# Substitutions in a minibinder against a Porphyromonas DUF4248 protein

The target is a DUF4248 domain-containing protein from Porphyromonas.

Target sequence: MLSTSDLRLLEEIKSWEPLKGDLSGIVPVKQVALQYYPDYHPQSASRALRMSIKSYPLLSHALSLVGWTSPKRNFTPRQTAVLAHYLGTP

Starting binder sequence: SEAERREEARRRFQRLIRKTAPQGVTSASFREMAREARQDPFFLEAMREWVERQQDNPEAADDPIFREAAEIVRLLQ

Backbone model:
């Protein structure tokens, strides 16, 4: 069930900028993770990004509102906008 | 310039969040965040802005990064 604060957050997310360039559009989690953790091997970067989502309730909650759950292997532009809001642009 | 220093401080704060998030908050991450905020008023400003953006979100109370940042902002004001 969506709370009043969830509805306000969904409205705010509409204005957030998705990631750009090579990360625009629908983009693999691993590809996004490598930009956020460029010194990591690809499997380690993906694991680090997924752990960041898991251990950062503000981020994980906002991502769930826009349809991302942990088994998914890609992000949509709305989902990368949420990443950029909470983690910054890589 | 002042705008460049603000942007640099925001990037430093964001990098610290990214470093902290996969491992969780520790005494070392708290000390690092507090040291940066103490040394650079633009870093503290970036942290305060970030905390203020989260204040109305009920998930913030359970977010360890938010709690750490909010405590530092409170201590340094």
């Amino acid at each position: 069930m969506l709370s009043t604060s969830d509805l306000r957050l969904l409205e705010e997310i509409k204005s957030w900028e998705p990631l750009k360039g090579d990360l625009s559009g629908i983009v693999p989690v691993k590809q996004v993770a490598l930009q956020y953790y460029p010194d990591y091997h690809p499997q380690s970067a993906s694991r680090a990004l997924r752990m960041s989502i898991k251990s950062y309730p503000l981020l994980s909650h906002a991502l769930s509102l826009v349809g991302w759950t942990s088994p998914k292997r890609n992000f949509t532009p709305r989902q990368t906008a949420v990443l950029a809001h909470y983690l910054g642009t890589p | 310039s002042e705008a460049e220093r603000r942007e640099e401080a925001r990037r430093r704060f964001q990098r610290l969040i990214r470093k902290t998030a996969p491992q969780g908050v520790t005494s070392a991450s708290f000390r690092e965040m507090a040291r940066e905020a103490r040394q650079d008023p633009f870093f503290l400003e970036a942290m305060r802005e970030w905390v203020e953006r989260q204040q109305d979100n009920p998930e913030a109370a359970d977010d360890p990064i938010f709690r750490e940042a909010a405590e530092i902002v409170r201590l340094l004001q």

All structures and binding effects described here are computed, and none has been measured.

Step 1. Binder Pro22, in helix 1, rests against target Tyr37 and Ala48. Does the Pro22 to Ile variant bind the target better or worse than the starting design? Worse; predicted binding drops, and the starting design remains the incumbent, the best design so far. The variant has no reliable pose, so any need for proline's compact ring is an inference.

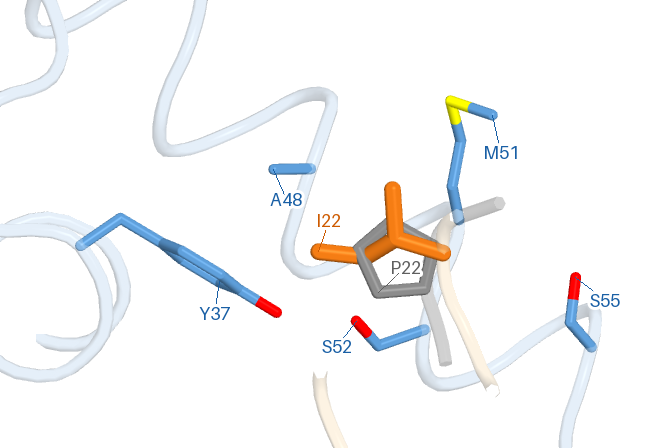
Pro22 to Ile beside target Tyr37 and Ala48, with the old side chain gray, the new one orange and target residues blue. Throughout, dashed lines are the polar contacts of just the one model drawn; the text goes by what most predictions agree on, which may be fewer bonds.

Step 2. Binder Arg18, in helix 1, touches target Tyr36 and Leu87, makes a backbone hydrogen bond to Tyr37, and bonds to the backbones of Leu87 and Thr89. If only improvements are worth ordering, does Arg18 to Trp qualify? It doesn't; computed binding goes down. No dependable pose emerges, but a rigid, neutral ring may be a poor substitute for a flexible, charged hydrogen-bond donor.

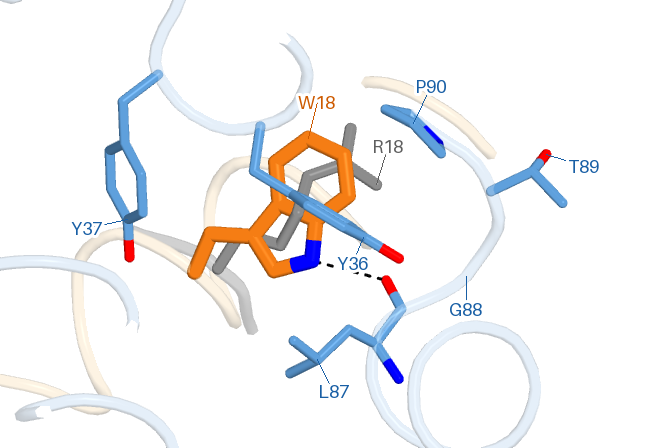
Arg18 to Trp, with target Tyr36, Tyr37, Leu87 and Thr89.

Step 3. Does Pro22 to Gln, replacing the binder ring that meets target Tyr37 and Ala48, weaken the interaction? Yes, it weakens the modelled interaction, and the binder's placement becomes uncertain. With polar and hydrophobic replacements both falling short, proline's shape or its backbone constraint probably matters.

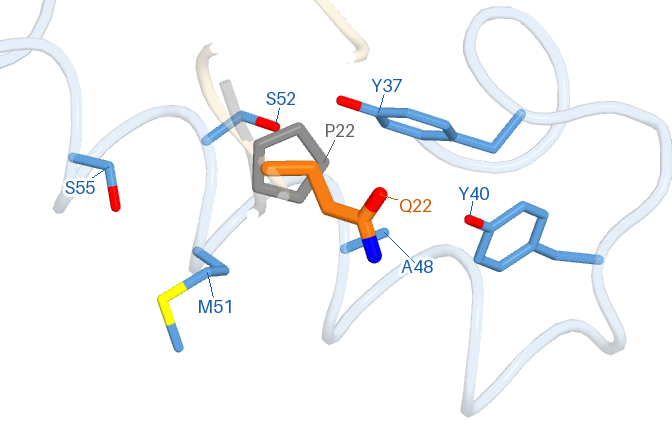
Pro22 to Gln, with target Tyr37, Tyr40 and Ala48.

Step 4. Binder Ala60, in helix 4, only grazes target Leu58. Would Ala60 to Tyr bind better or worse than the incumbent? Worse, by prediction. There is no trustworthy pose to inspect, though a large aromatic ring may need more room than this spot offers.

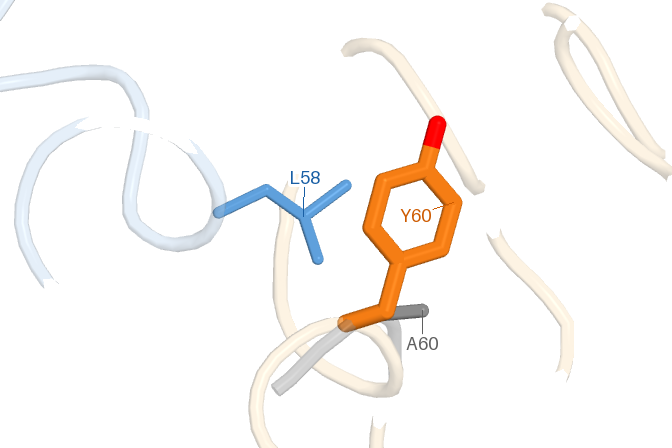
Ala60 to Tyr near target Leu58, with the variant laid onto the earlier design's pose.

Step 5. Binder Gln14, in helix 1, lies against target Gly88. Does Gln14 to His qualify as an improvement? It qualifies; predicted binding rises sharply, and this variant becomes the incumbent. His14 keeps the contact with target Gly88 and adds Leu87, suggesting that a flat ring fits well where the target's helix gives way to a loop.

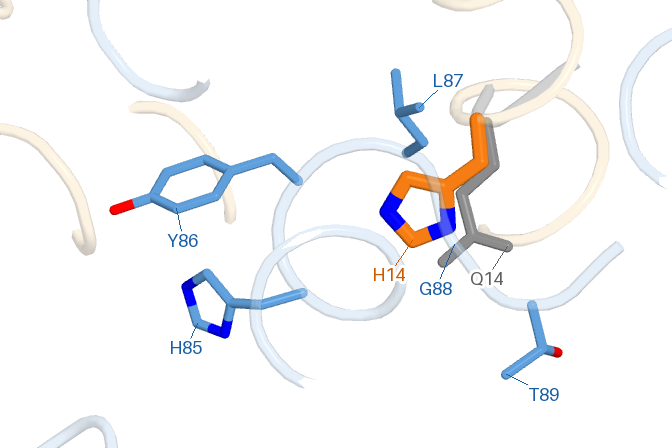
Gln14 to His, with target His85, Leu87 and Gly88.

Step 6. Binder Arg18 now packs against target Tyr36, Tyr37 and Leu87, with hydrogen bonds to the last two. Binder Ala21, a turn along helix 1, touches target Ser52 and makes a backbone hydrogen bond to Ser55. Do Arg18 to Ala and Ala21 to Thr together weaken the interaction? Yes, severely in the prediction, and no convincing pose remains. Losing arginine's reach is a plausible cause, but the two effects cannot be separated.

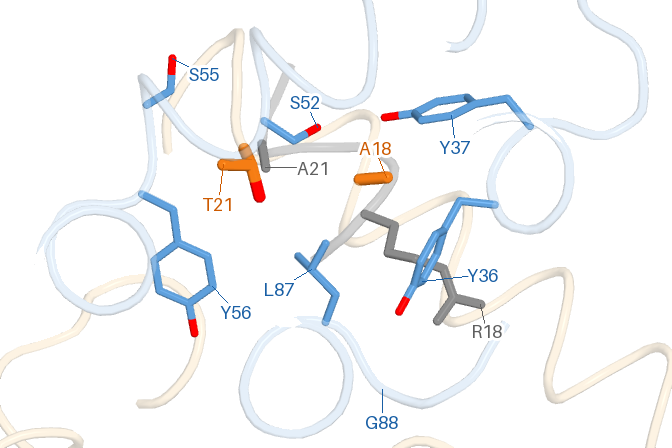
Arg18 to Ala and Ala21 to Thr, with target Tyr36, Tyr37, Ser52, Ser55 and Leu87.

Step 7. Is Arg18 to Lys, at the binder position facing target Tyr36, Tyr37 and Leu87, better or worse than the incumbent? Far worse; expected binding falls steeply, and the binder cannot be placed with confidence. Lysine keeps the positive charge, so the site seems to need more than that, perhaps arginine's flat guanidinium group and its spread of hydrogen-bond donors.

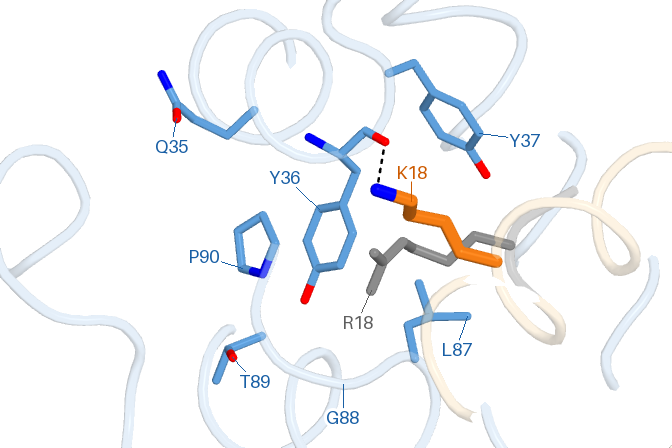
Arg18 to Lys, with target Tyr36, Tyr37 and Leu87.

Step 8. Binder Asn57, in the loop between helices 3 and 4, touches target Leu58. On a budget reserved for gains, does Asn57 to Lys make the cut? It does; computed binding goes up, and the substitution is carried forward. Lys57 still meets target Leu58 and forms a salt bridge with Glu12. Binder Asp56 also pairs with target Arg8, while binder Glu59 gains contact with target Leu58 but nears the like-charged Asp6. The new charge pairs may outweigh that repulsion.

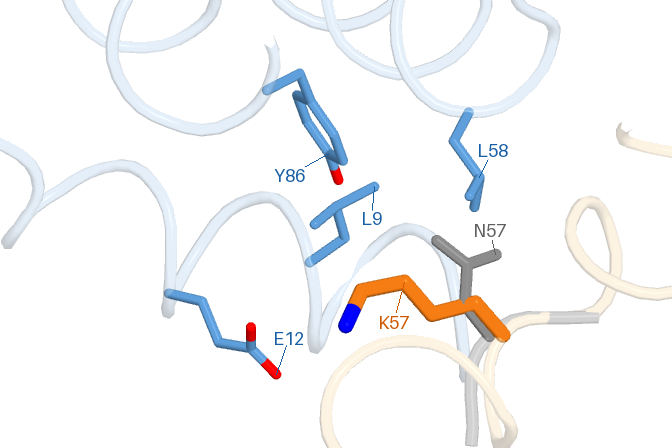
Asn57 to Lys, with target Leu9, Glu12 and Leu58.

Step 9. Does Ala21 to Leu weaken the interaction, given that the binder's alanine touches target Ser52 and hydrogen bonds to Ser55? No, the predicted interaction tightens, and Leu21 joins the incumbent. It lies across target Ser52, Ser55 and Tyr56. The extra buried surface probably makes up for losing both the hydrogen bond and the contact between binder Ile65 and target Tyr56.

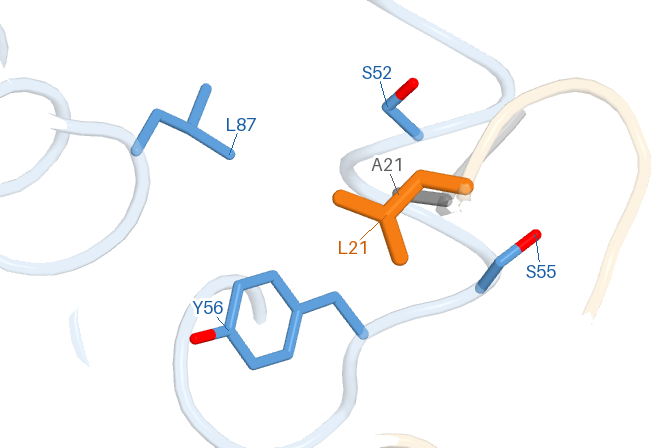
Ala21 to Leu, with target Ser52, Ser55 and Tyr56.

Step 10. Binder Arg18 still engages target Tyr36, Tyr37 and Leu87. Would an order for Arg18 to Ile buy a better binder or a worse one? A much worse one, by prediction. Ile18 touches the same target residues and keeps the backbone bond to Tyr37, but the bond to the Leu87 backbone is gone. Hydrophobic packing alone apparently cannot replace arginine.

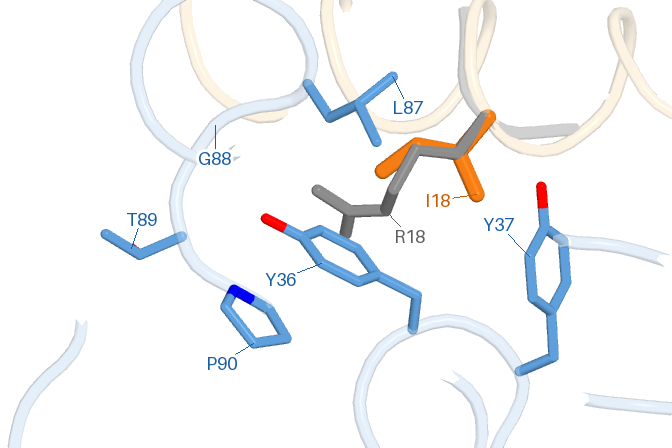
Arg18 to Ile, with target Tyr36, Tyr37 and Leu87.

Step 11. Binder Leu21 covers target Ser52, Ser55 and Tyr56, while binder Ala60 brushes target Leu58. Do Leu21 to Arg and Ala60 to Gly together count as a gain? They don't; modelled binding goes far down. Arg21 misses target Ser55, and Gly60 hardly reaches Leu58. Binder Trp50 and Pro58 lose contact with target Leu58 and Ser5 respectively, although binder Glu59 moves clear of target Asp6. Either a charge in place of leucine or a helix loosened by glycine could be responsible.

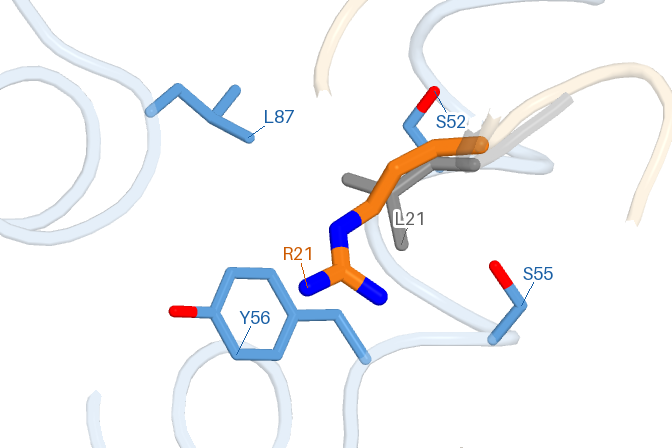
Leu21 to Arg, with target Ser52, Ser55 and Tyr56.

Step 12. Binder His14 sits against target Leu87 and Gly88. Does reverting His14 to Gln weaken the interaction? Yes, the computed interaction weakens. Gln14 keeps both contacts and adds a hydrogen bond to the backbone of target His85, and binder Leu21 gains a backbone bond to target Ser55. These contacts do not explain the loss, but it agrees with step 5.

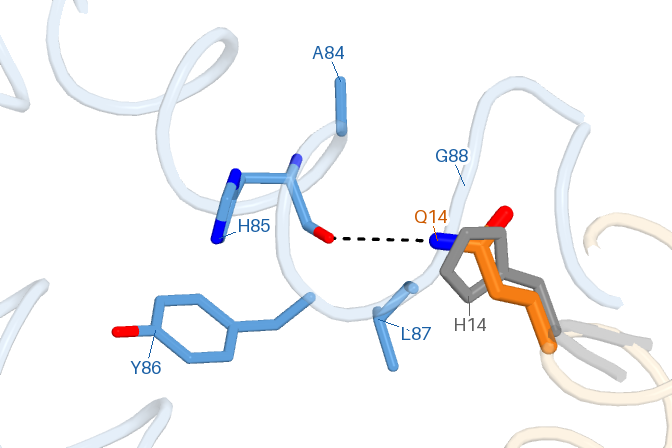
His14 to Gln, with target His85, Leu87 and Gly88.

Step 13. Is Ala60 to Leu, where the binder only skims target Leu58, better or worse than the incumbent? Far worse; predicted binding drops heavily. Leu60 reaches target Pro57, Leu58 and His61, and binder Trp50 and Gln54 gain hydrogen bonds to target Tyr56. Yet binder Trp50 leaves target Leu58, and binder Pro58 leaves target Ser5. Added bulk may push this part of the binder into a poorer fit.

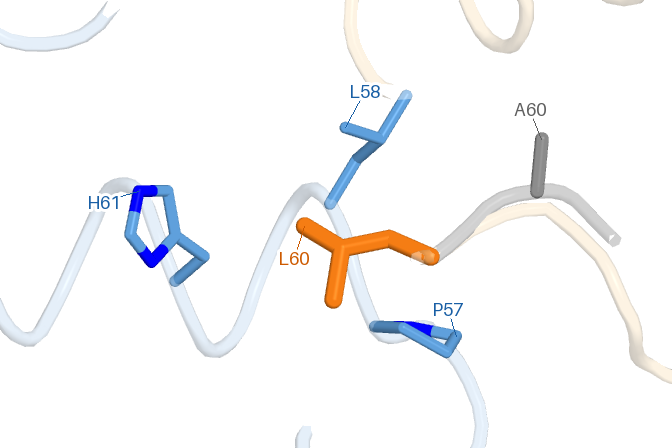
Ala60 to Leu near target Pro57, Leu58 and His61, with the old binder laid onto the new pose.

Step 14. Does Arg18 to Phe, replacing the binder's link to target Tyr36, Tyr37 and Leu87, earn a place among the improvements? It doesn't; expected binding is far lower, with no reliable pose. The neighbouring target tyrosines seem not to reward an aromatic ring that lacks arginine's charge and polar tip.

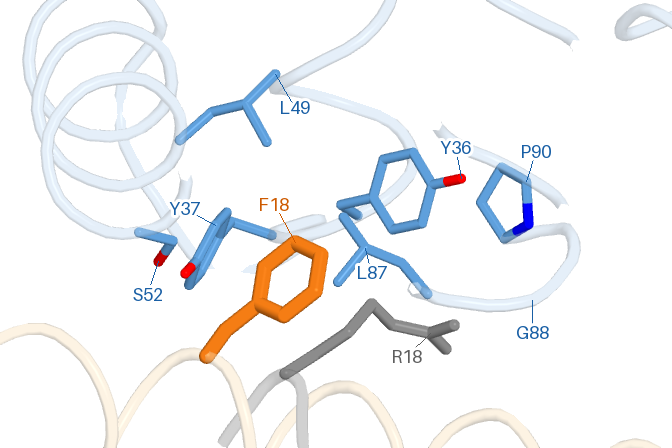
Arg18 to Phe, with target Tyr36, Tyr37 and Leu87.

Step 15. Does Arg18 to Trp weaken the present incumbent, whose arginine packs against target Tyr36, Tyr37 and Leu87 and bonds to the last two? Yes, the predicted interaction weakens greatly. Trp18 retains those contacts and hydrogen bonds and even adds target Thr89 and Pro90. The contacts therefore leave the drop unexplained; arginine's combination of charge and shape may be what counts.

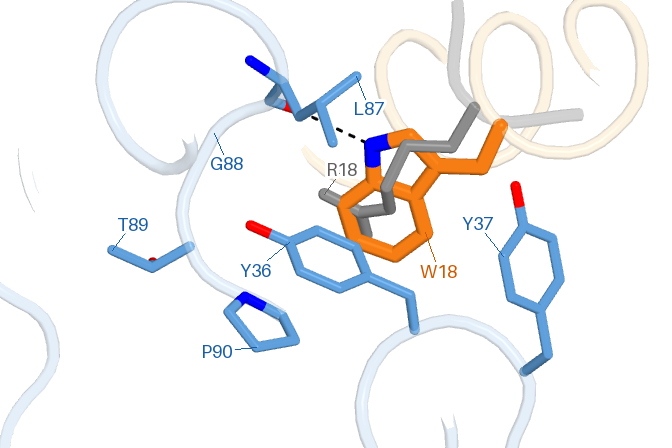
Arg18 to Trp, with target Tyr36, Tyr37, Leu87, Thr89 and Pro90.

Step 16. Binder Leu21 spans target Ser52, Ser55 and Tyr56. Does the Leu21 to Ile variant bind better or worse than the incumbent? Much worse; modelled binding falls a long way. Ile21 keeps target Ser52 and Tyr56 but loses Ser55. As the two side chains are isomers, shape is the likely cause: isoleucine branches next to the backbone, which restricts how it can sit on a helix.

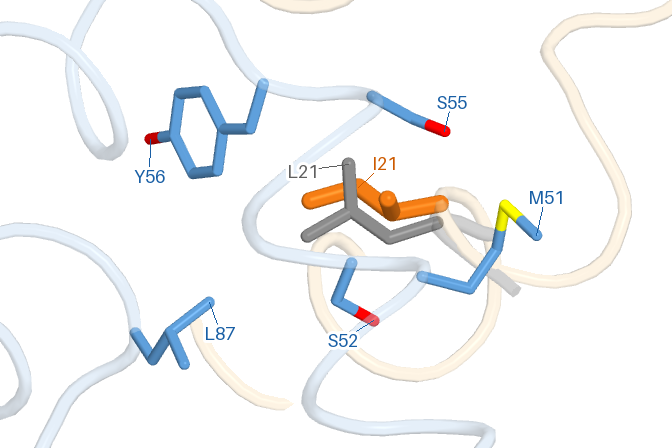
Leu21 to Ile, with target Ser52, Ser55 and Tyr56.

Step 17. In helix 3, binder Trp50 touches target Tyr56 and Leu58, and binder Gln54 touches that same leucine. With a budget for improvements only, do Trp50 to Phe and Gln54 to Asn qualify as a pair? They do; computed binding goes up, and both enter the incumbent. The smaller side chains keep the same partners, and binder Ile65 regains target Tyr56. Less bulk may let the surfaces settle together, though neither substitution can be credited alone.

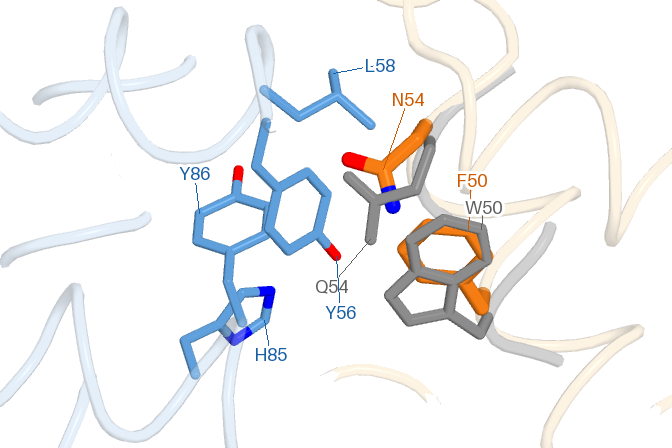
Trp50 to Phe and Gln54 to Asn, with target Tyr56, Leu58, His85 and Tyr86.

Step 18. Binder Phe66, in helix 5, has only a glancing contact with target Leu58. Does Phe66 to Ile weaken the interaction? Yes, predicted binding weakens. Ile66 packs against target Leu58 and binder Leu21 gains a backbone bond to target Ser55, but binder Ile17 and Phe50 lose target Tyr56 and Leu58 respectively. The phenylalanine may support the binder's own packing and so position other interface residues.

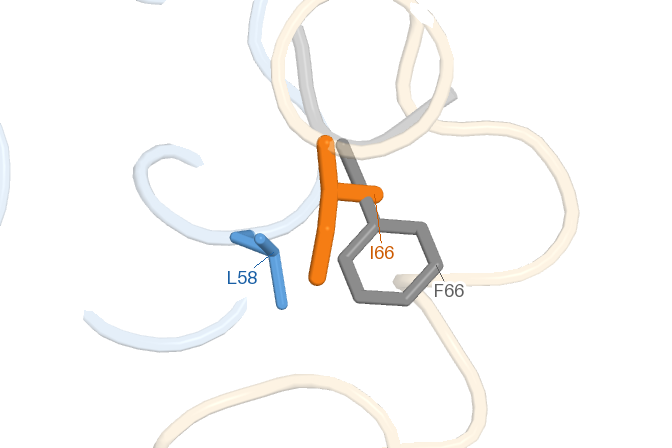
Phe66 to Ile, with target Leu58.

Step 19. Binder Pro58, in helix 4, rests on target Ser5. Is Pro58 to Glu better or worse than the incumbent? Neither; predicted binding is about the same, and the incumbent stays. Glu58 finds no lasting partner, while binder Lys57 picks up target Leu9. The proline's contact seems to be minor or easily offset.

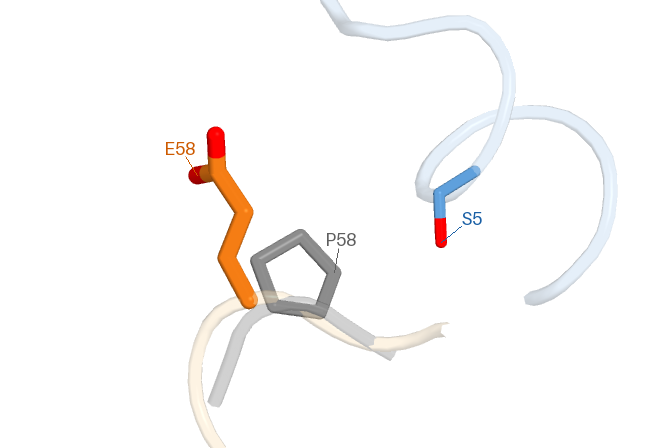
Pro58 to Glu, with target Ser5.

The best design overall is the incumbent from step 17, predicted to bind far better than the start and modelled with a confident interface. It carries Gln14 to His, Ala21 to Leu, Trp50 to Phe, Gln54 to Asn and Asn57 to Lys.

Final binder sequence: SEAERREEARRRFHRLIRKTLPQGVTSASFREMAREARQDPFFLEAMREFVERNQDKPEAADDPIFREAAEIVRLLQ

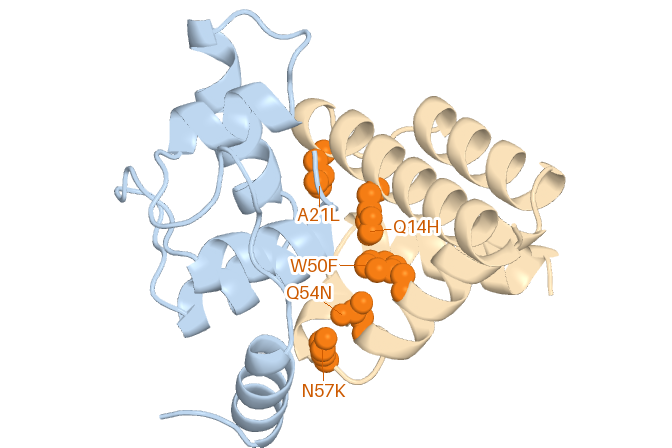
The final complex, with the target pale blue, the binder pale orange and the side chains that differ from the start as orange spheres.

What does this target want from a binder? Along binder helix 1, the predictions favor histidine at 14 against target Leu87 and Gly88, arginine at 18 against target Tyr36, Tyr37 and Leu87, leucine at 21 across target Ser52, Ser55 and Tyr56, and proline at 22 beside target Tyr37.

Around target Tyr56, Pro57 and Leu58, they favor close packing without excess bulk: binder Phe50 and Asn54 as a pair, a small alanine at 60, and Phe66 retained. Binder Ile17, Glu59, Asp63, Pro64 and Ile65 also line this patch, though no step tests them. Lysine is preferred to asparagine at binder position 57, even though its salt bridge with target Glu12 does not persist in the final model, and binder position 58 accepts proline or glutamate.

The predictions argue against replacing binder Arg18, even with lysine, or Pro22, and against isoleucine at 21 or 66 and large side chains at 60. They also caution against judging by added contacts, since binder Trp18 and Leu60 each touch more of the target and are expected to bind far worse.